Side-chain replacements in a minibinder against a putative hydrogenase maturation protease

The target is a bacterial putative hydrogenase maturation protease: MARPARIICVGNRLVPGDDLGPRVHDLLAGSALPVGVELVDGGLRGLDLLRAVEGAARAVFVDCVEGFAPPGEVVTLARGEVADLADGAWGHDAGLPYLFAMLPLACDGEMPEVTLIGAGHPAEVEAVAARALKEALRP

The starting binder is: GEVTLSPEEIEEIVEEILEENGVDPSDLEDYTFNLDEPVTPTSVIVDVDDDGILIVFIDDNGNFVLIVYVYRDPDGNLFIILPR

Predicted starting complex, target first:
Amino acid sequence: MARPARIICVGNRLVPGDDLGPRVHDLLAGSALPVGVELVDGGLRGLDLLRAVEGAARAVFVDCVEGFAPPGEVVTLARGEVADLADGAWGHDAGLPYLFAMLPLACDGEMPEVTLIGAGHPAEVEAVAARALKEALRP
Amino acid sequence: GEVTLSPEEIEEIVEEILEENGVDPSDLEDYTFNLDEPVTPTSVIVDVDDDGILIVFIDDNGNFVLIVYVYRDPDGNLFIILPR
Repeated sequence: MARPARIICVGNRLVPGDDLGPRVHDLLAGSALPVGVELVDGGLRGLDLLRAVEGAARAVFVDCVEGFAPPGEVVTLARGEVADLADGAWGHDAGLPYLFAMLPLACDGEMPEVTLIGAGHPAEVEAVAARALKEALRP
Repeated sequence: GEVTLSPEEIEEIVEEILEENGVDPSDLEDYTFNLDEPVTPTSVIVDVDDDGILIVFIDDNGNFVLIVYVYRDPDGNLFIILPR
């Protein structure tokens, strides 16, 4: 069974400035996605996110990265780069950096490539969605 | 405004975008757009990096209606694919 590339959109739909992931999710859910790309609503709790990563050939997270990207800029960060921000540099929200730091220890078997597509608030949702899609499609 | 574009018109737009980003369309391996129907985009997003060029056509609802990916293989050859 070929595992999909997964785009995992995290954030809080009800919080302006933390709703980038949910908005990218809704855009991609209304779009015709390529075969082999799977969209995940990252409102899941930590164990469910771990399972989503474990089941993927490649995991592309989407989240707002307040404090690390100017408003409107889209950045691509490797898992290790995100994990290194767990010391509080991540705008005081330790959620994703902590998860990314724990992934090598928590995943059973071979861990897929894990990447974060982030943007500063306010963000261009279409540009972020396009960047996440390109990362998911990388050969 | 909203304009319905034929496959030929889409190909011309893609070629212009490639040329603006330093890609000569004649350097691509043989390719043909296989669009089943015309599309009605209102905007386009181009995402470029060292690995490739993604071109996304967007309708007036913000949905991606056509995705074109141009990438370079390890030998330096350029390829165009329509993942959908």

All structures and effects here are computed predictions, and none has been checked by experiment.

The first step is Asn63Phe + Ile67Ser. The binder's loop residue Asn63 rests against target Gly30, and its strand residue Ile67 against target Pro34 and Leu133. The predicted verdict is probably a better binder, so this pair becomes the incumbent. Phe63 reaches target Leu27 as well as Gly30, while Ser67 only grazes its surroundings. The ring plausibly adds hydrophobic burial, but this step cannot separate the replacements.

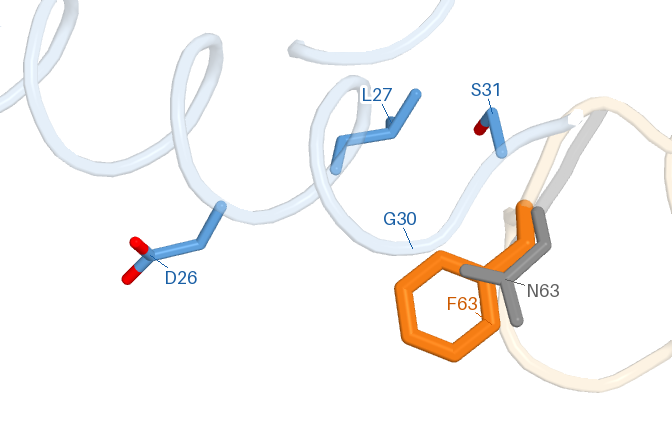
Asn63Phe near target Leu27 and Gly30, with the old side chain gray, the new one orange and target residues blue. Each close-up shows one of several predicted models, with close polar atoms joined by dashes; the discussion ignores those that don't recur across predictions.

Next is Val65Pro, at a strand position that brushes target Ala32. Predicted affinity declines steeply from the incumbent, and the variant cannot be placed reliably. Proline lacks a backbone NH and restricts the chain, so it may distort the strand beside binder Phe64.

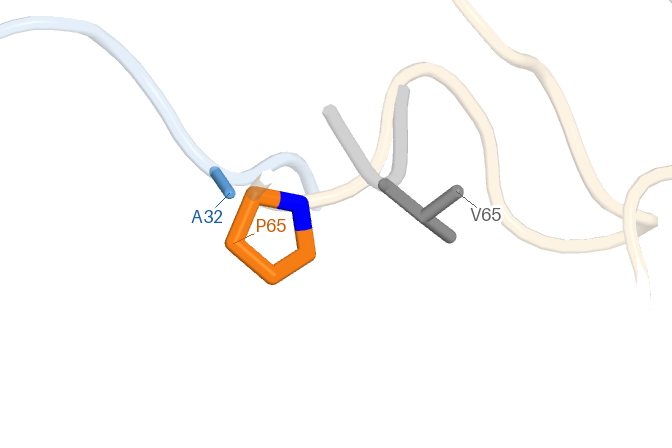
Val65Pro overlaid on the earlier pose, near target Ala32.

Arg84Asn changes the binder's C-terminal residue, which lightly contacts target Val35. The expected affinity roughly equals the incumbent's, and Arg84 stays. Asn84 has no consistent contact, suggesting that this tip contributes little.

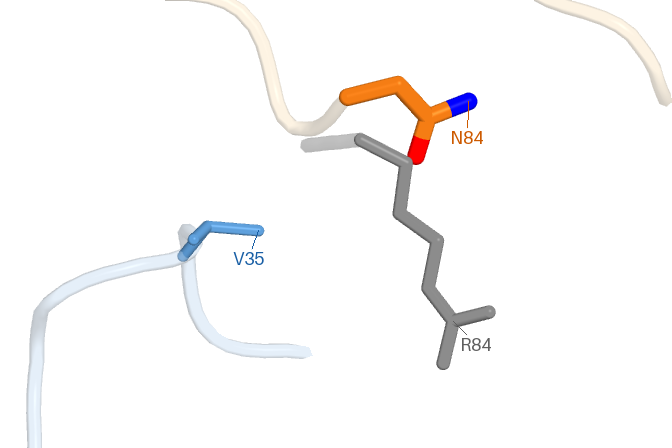
Arg84Asn near target Val35.

Val48Ile enlarges a strand residue that skims target Lys134. It is predicted to be neutral for binding and is not kept. Ile48 skims the same lysine, so the extra carbon apparently finds nothing useful to cover.

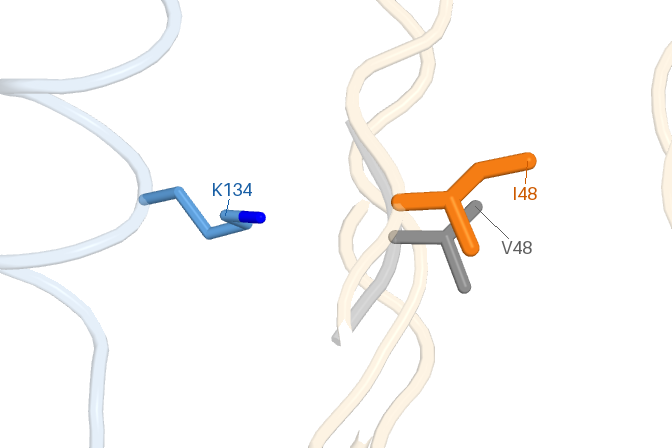
Val48Ile near target Lys134.

In Asp47Tyr + Phe63Tyr, the binder's strand residue Asp47 starts out salt-bridged to target Arg131 and Lys134, and Phe63 lies against target Leu27 and Gly30. The prediction is a much worse binder, and both replacements are dropped. Tyr63 keeps the same partners. Tyr47 touches target Ala130 and Lys134 but forms no salt bridges, and binder Ile45 loses target Glu126. The missing charge is the likelier cause, though the hydroxyl at 63 cannot be cleared.

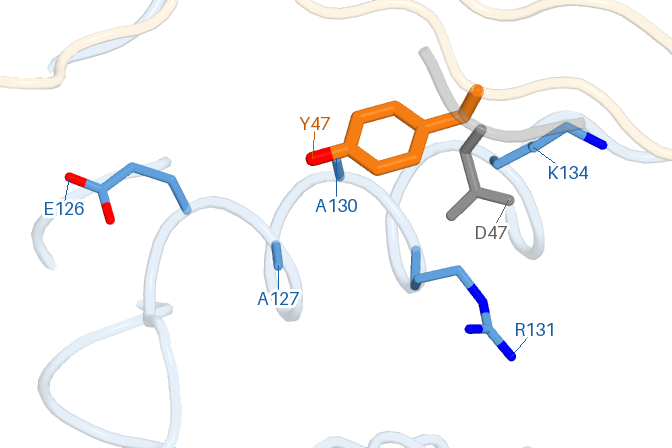
Asp47Tyr near target Ala130, Arg131 and Lys134.

Tyr69Val shrinks a strand residue that spans target Lys134, Leu137 and Arg138. Modelled affinity declines, so Tyr69 stays. Val69 reaches only Leu137. Binder Tyr71 gains contact with Lys134 and Leu137, including a backbone hydrogen bond to the lysine, but binder Leu54 loses target Leu133. The new contacts seem not to make up for the ring's broad coverage.

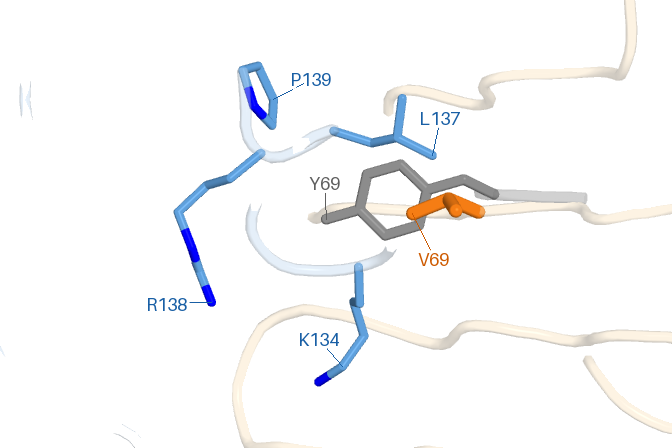
Tyr69Val near target Lys134, Leu137, Arg138 and Pro139.

Gly62Lys adds a long, charged side chain to a binder loop where it grazes target Leu27 and Glu126. The computed affinity trails far behind the incumbent's, and no trustworthy binding arrangement emerges. Whatever attraction the glutamate might offer, the loop may need glycine's small size or unusual backbone angles.

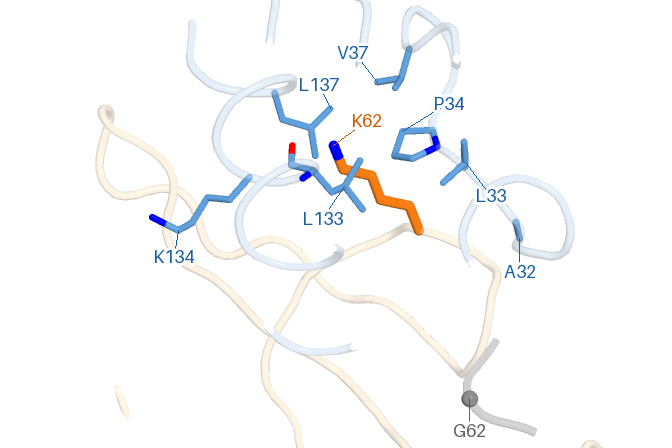
Gly62Lys superimposed on the earlier pose, with target Ala32, Leu33, Pro34 and Leu133 among the residues drawn.

Pro83Ser alters a strand residue near the binder's C-terminus that has no lasting target contact in the incumbent. It is predicted to benefit binding and is carried forward. Ser83 settles against target Pro34. Removing proline's constraint may let the strand end fit more closely, and serine adds groups that can donate hydrogen bonds.

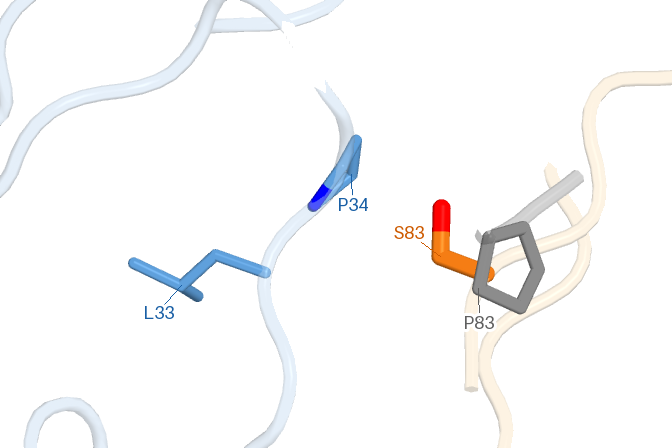
Pro83Ser near target Leu33 and Pro34.

Asp47Met replaces, on its own, the aspartate paired with target Arg131 and Lys134. The forecast is a far worse binder, with no dependable pose, so Asp47 stays. Methionine cannot form salt bridges. Together with the tyrosine result, this suggests that the basic patch needs a negative partner here.

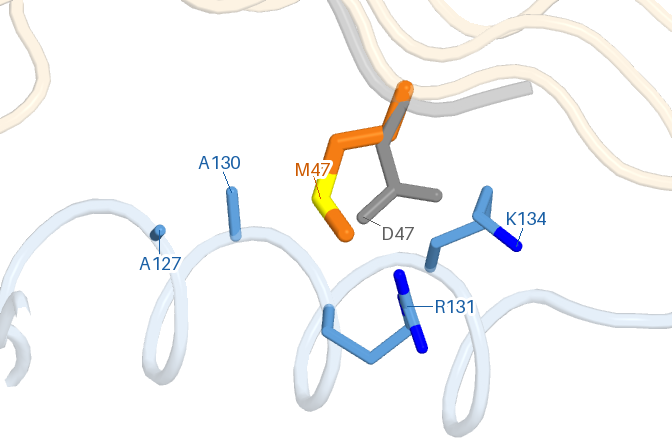
Asp47Met overlaid on the earlier pose, near target Arg131 and Lys134.

Leu54Val shortens a strand residue nestled against Ala130, Leu133 and Lys134 on a target helix. Predicted affinity drops sharply, and the replacement is discarded. Val54 retains Ala130 and Lys134 but loses Leu133, probably leaving a hydrophobic gap. A new salt bridge between binder Asp49 and target Arg138 does not compensate.

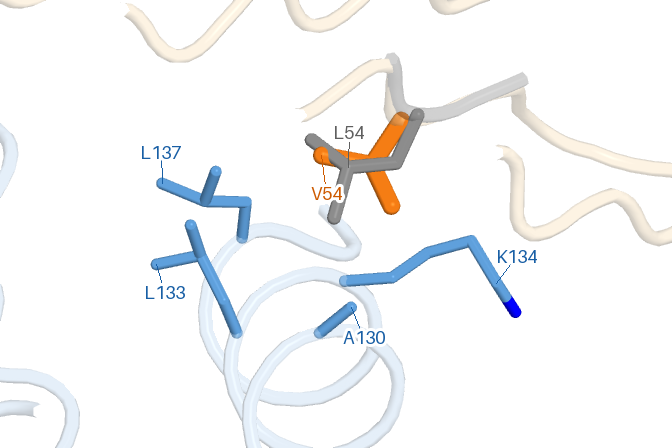
Leu54Val near target Ala130, Leu133, Lys134 and Leu137.

Leu54Met puts a longer, flexible side chain in place of that same leucine. The expected affinity about matches the incumbent's, and Leu54 stays. Met54 gives up target Ala130 but holds Leu133 and Lys134. Elsewhere, binder Asp47 gains a backbone hydrogen bond with Lys134, while binder Asp51 approaches the like-charged target Glu135. Compared with valine, this suggests that reaching Leu133 matters more than touching Ala130.

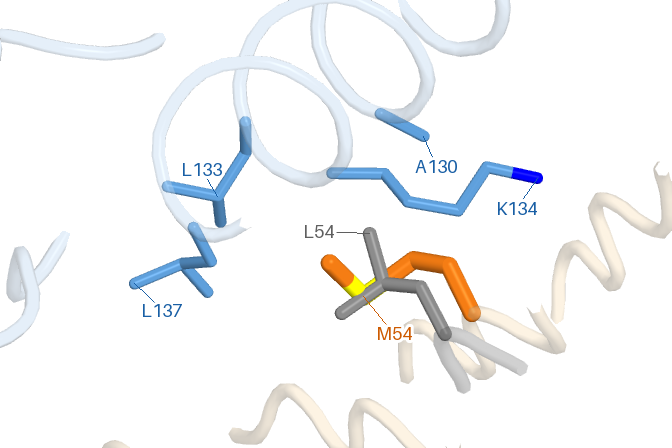
Leu54Met near target Ala130, Leu133, Lys134 and Leu137.

Asp47Gly + Asp49Glu changes neighboring acids on one binder strand. Asp47 pairs with target Arg131 and Lys134, and Asp49 with Lys134. The combination is predicted to be highly detrimental, leaves the binder's placement uncertain, and is dropped. Losing the charge at 47 could explain this alone, as with methionine, so little can be concluded about Glu49.

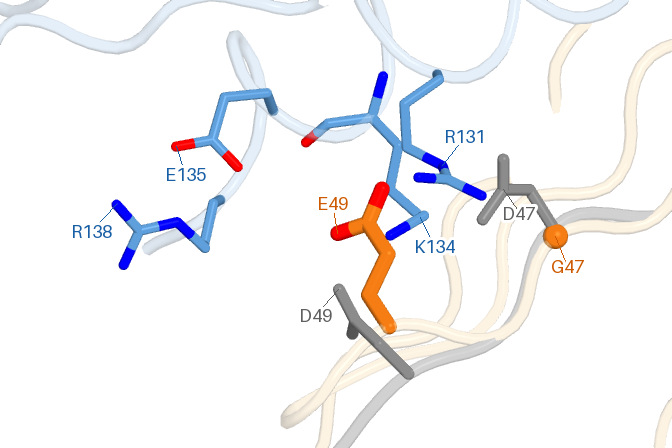
Asp47Gly + Asp49Glu superimposed on the earlier pose, near target Arg131, Lys134, Glu135 and Arg138.

Ser67Ile restores the starting residue where serine only brushes target Pro34 and Leu133. The prediction is probably a better binder, and it becomes the incumbent. Ile67 fits against target Leu33, Pro34 and Leu133, a nonpolar patch that should suit it. Binder Ile81 also meets Pro34, and Ser83 hydrogen-bonds to the backbone of target Ala32. In hindsight, the first step's gain probably came from Phe63 despite Ser67, although position 83 has changed since.

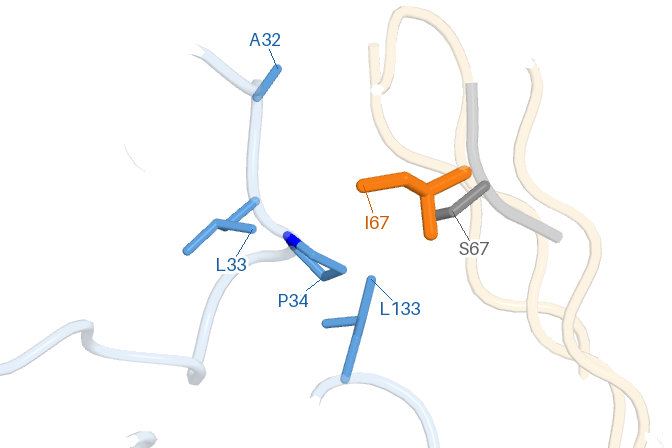
Ser67Ile near target Ala32, Leu33, Pro34 and Leu133.

Asp60Glu lengthens an acidic loop residue that has no regular contact with the target. Modelled affinity shows no real departure from the incumbent, so Asp60 remains. Glu60 finds no partner either, which fits a position outside the interface.

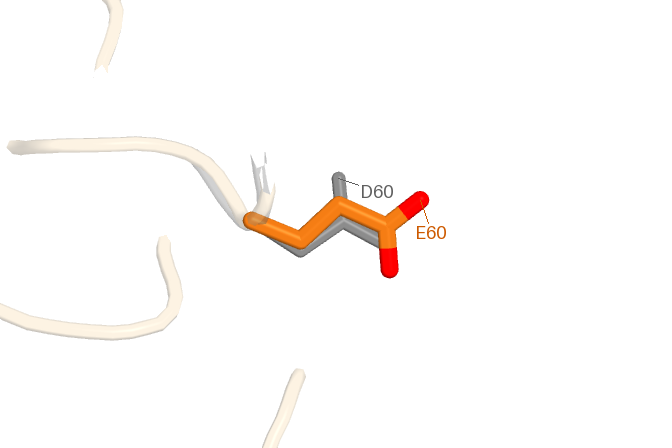
Asp60Glu, with no target residue close enough to draw.

Phe64Asn replaces a binder loop residue surrounded by target Leu27, Leu28, Ser31, Ala129, Ala130 and Leu133, with a backbone hydrogen bond to Ser31. The predicted affinity falls far short of the incumbent's, and the variant has no convincing docked position. A small polar amide probably cannot fill this largely hydrophobic pocket between helices, so the ring looks like an anchor. Phe64 stays.

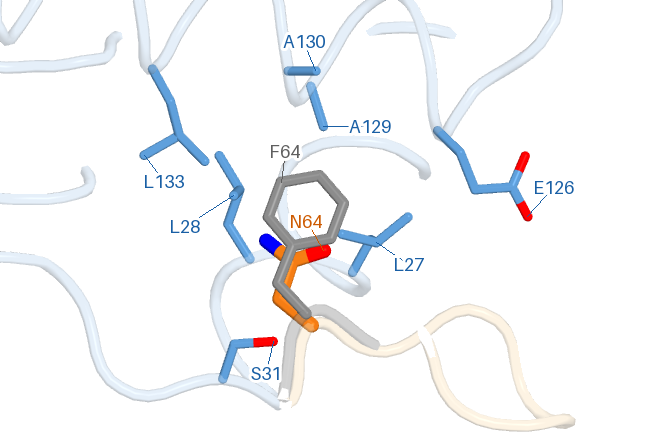
Phe64Asn among target Leu27, Leu28, Ser31, Ala129, Ala130 and Leu133.

Asp51Asn removes the charge from a binder loop residue salt-bridged to target Arg138. It is predicted to be neutral and is not adopted. Asn51 still touches the arginine, without the bridge. Unlike those at 47, this charge pairing seems dispensable, perhaps because it is more exposed to water.

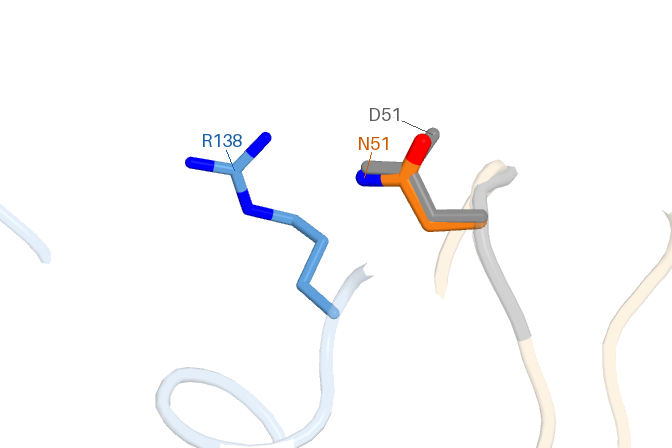
Asp51Asn near target Arg138.

Ile45Leu + Gly52Ala changes binder strand residues that respectively lean on target Glu126 and graze target Lys134. This is probably a neutral change for predicted binding, and the incumbent stands. Leu45 adds target Ala127, and Ala52 sits more firmly against Lys134. However, binder Asp51 loses its packing against target Arg138, and binder Ile67 loses target Leu33 and Pro34. Gains and losses may cancel, and neither replacement can be judged alone.

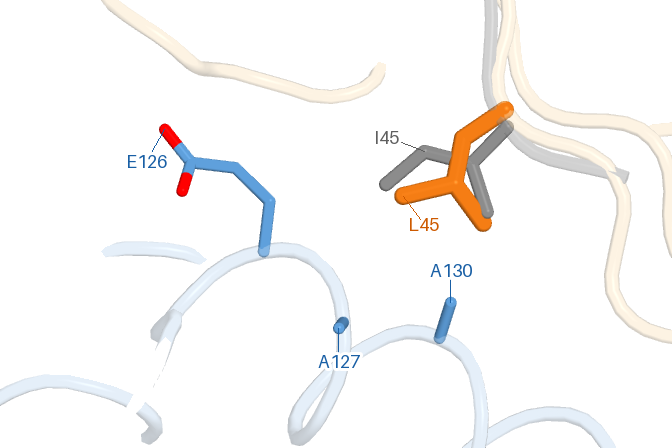
Ile45Leu near target Glu126, Ala127 and Ala130.

The best design overall is the one left by Ser67Ile. It differs from the start by Asn63Phe + Pro83Ser, has a confidently modelled interface, and is predicted to bind far better.

Its sequence is: GEVTLSPEEIEEIVEEILEENGVDPSDLEDYTFNLDEPVTPTSVIVDVDDDGILIVFIDDNGFFVLIVYVYRDPDGNLFIILSR

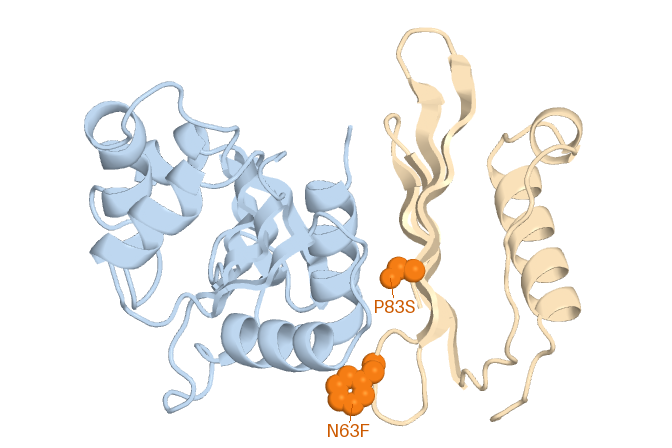
The final complex, with the target pale blue, the binder pale orange and side chains that differ from the start as orange spheres.

For this target, the predictions favor hydrophobic coverage around its Leu27 and Leu133, together with an acid facing its Arg131 and Lys134. On the binder, that means Phe64 in the pocket between helices, probably Phe63 alongside, and Asp47 at the basic patch. Position 54 needs a nonpolar side chain with the reach of leucine or methionine, and 67 does better with isoleucine than serine. Tyrosine suits 69, where it spreads over the end of the target helix. Serine suits 83, where in the final model it hydrogen-bonds to the backbone of target Ala32 and Leu33.

The predictions argue against removing the charge at binder position 47, shrinking the side chains at 54, 64, 67 or 69, or introducing lysine at 62 or proline at 65. Positions 48, 51, 60 and 84 tolerate the replacements tried, as do 45 and 52 together, but show no predicted gain from them.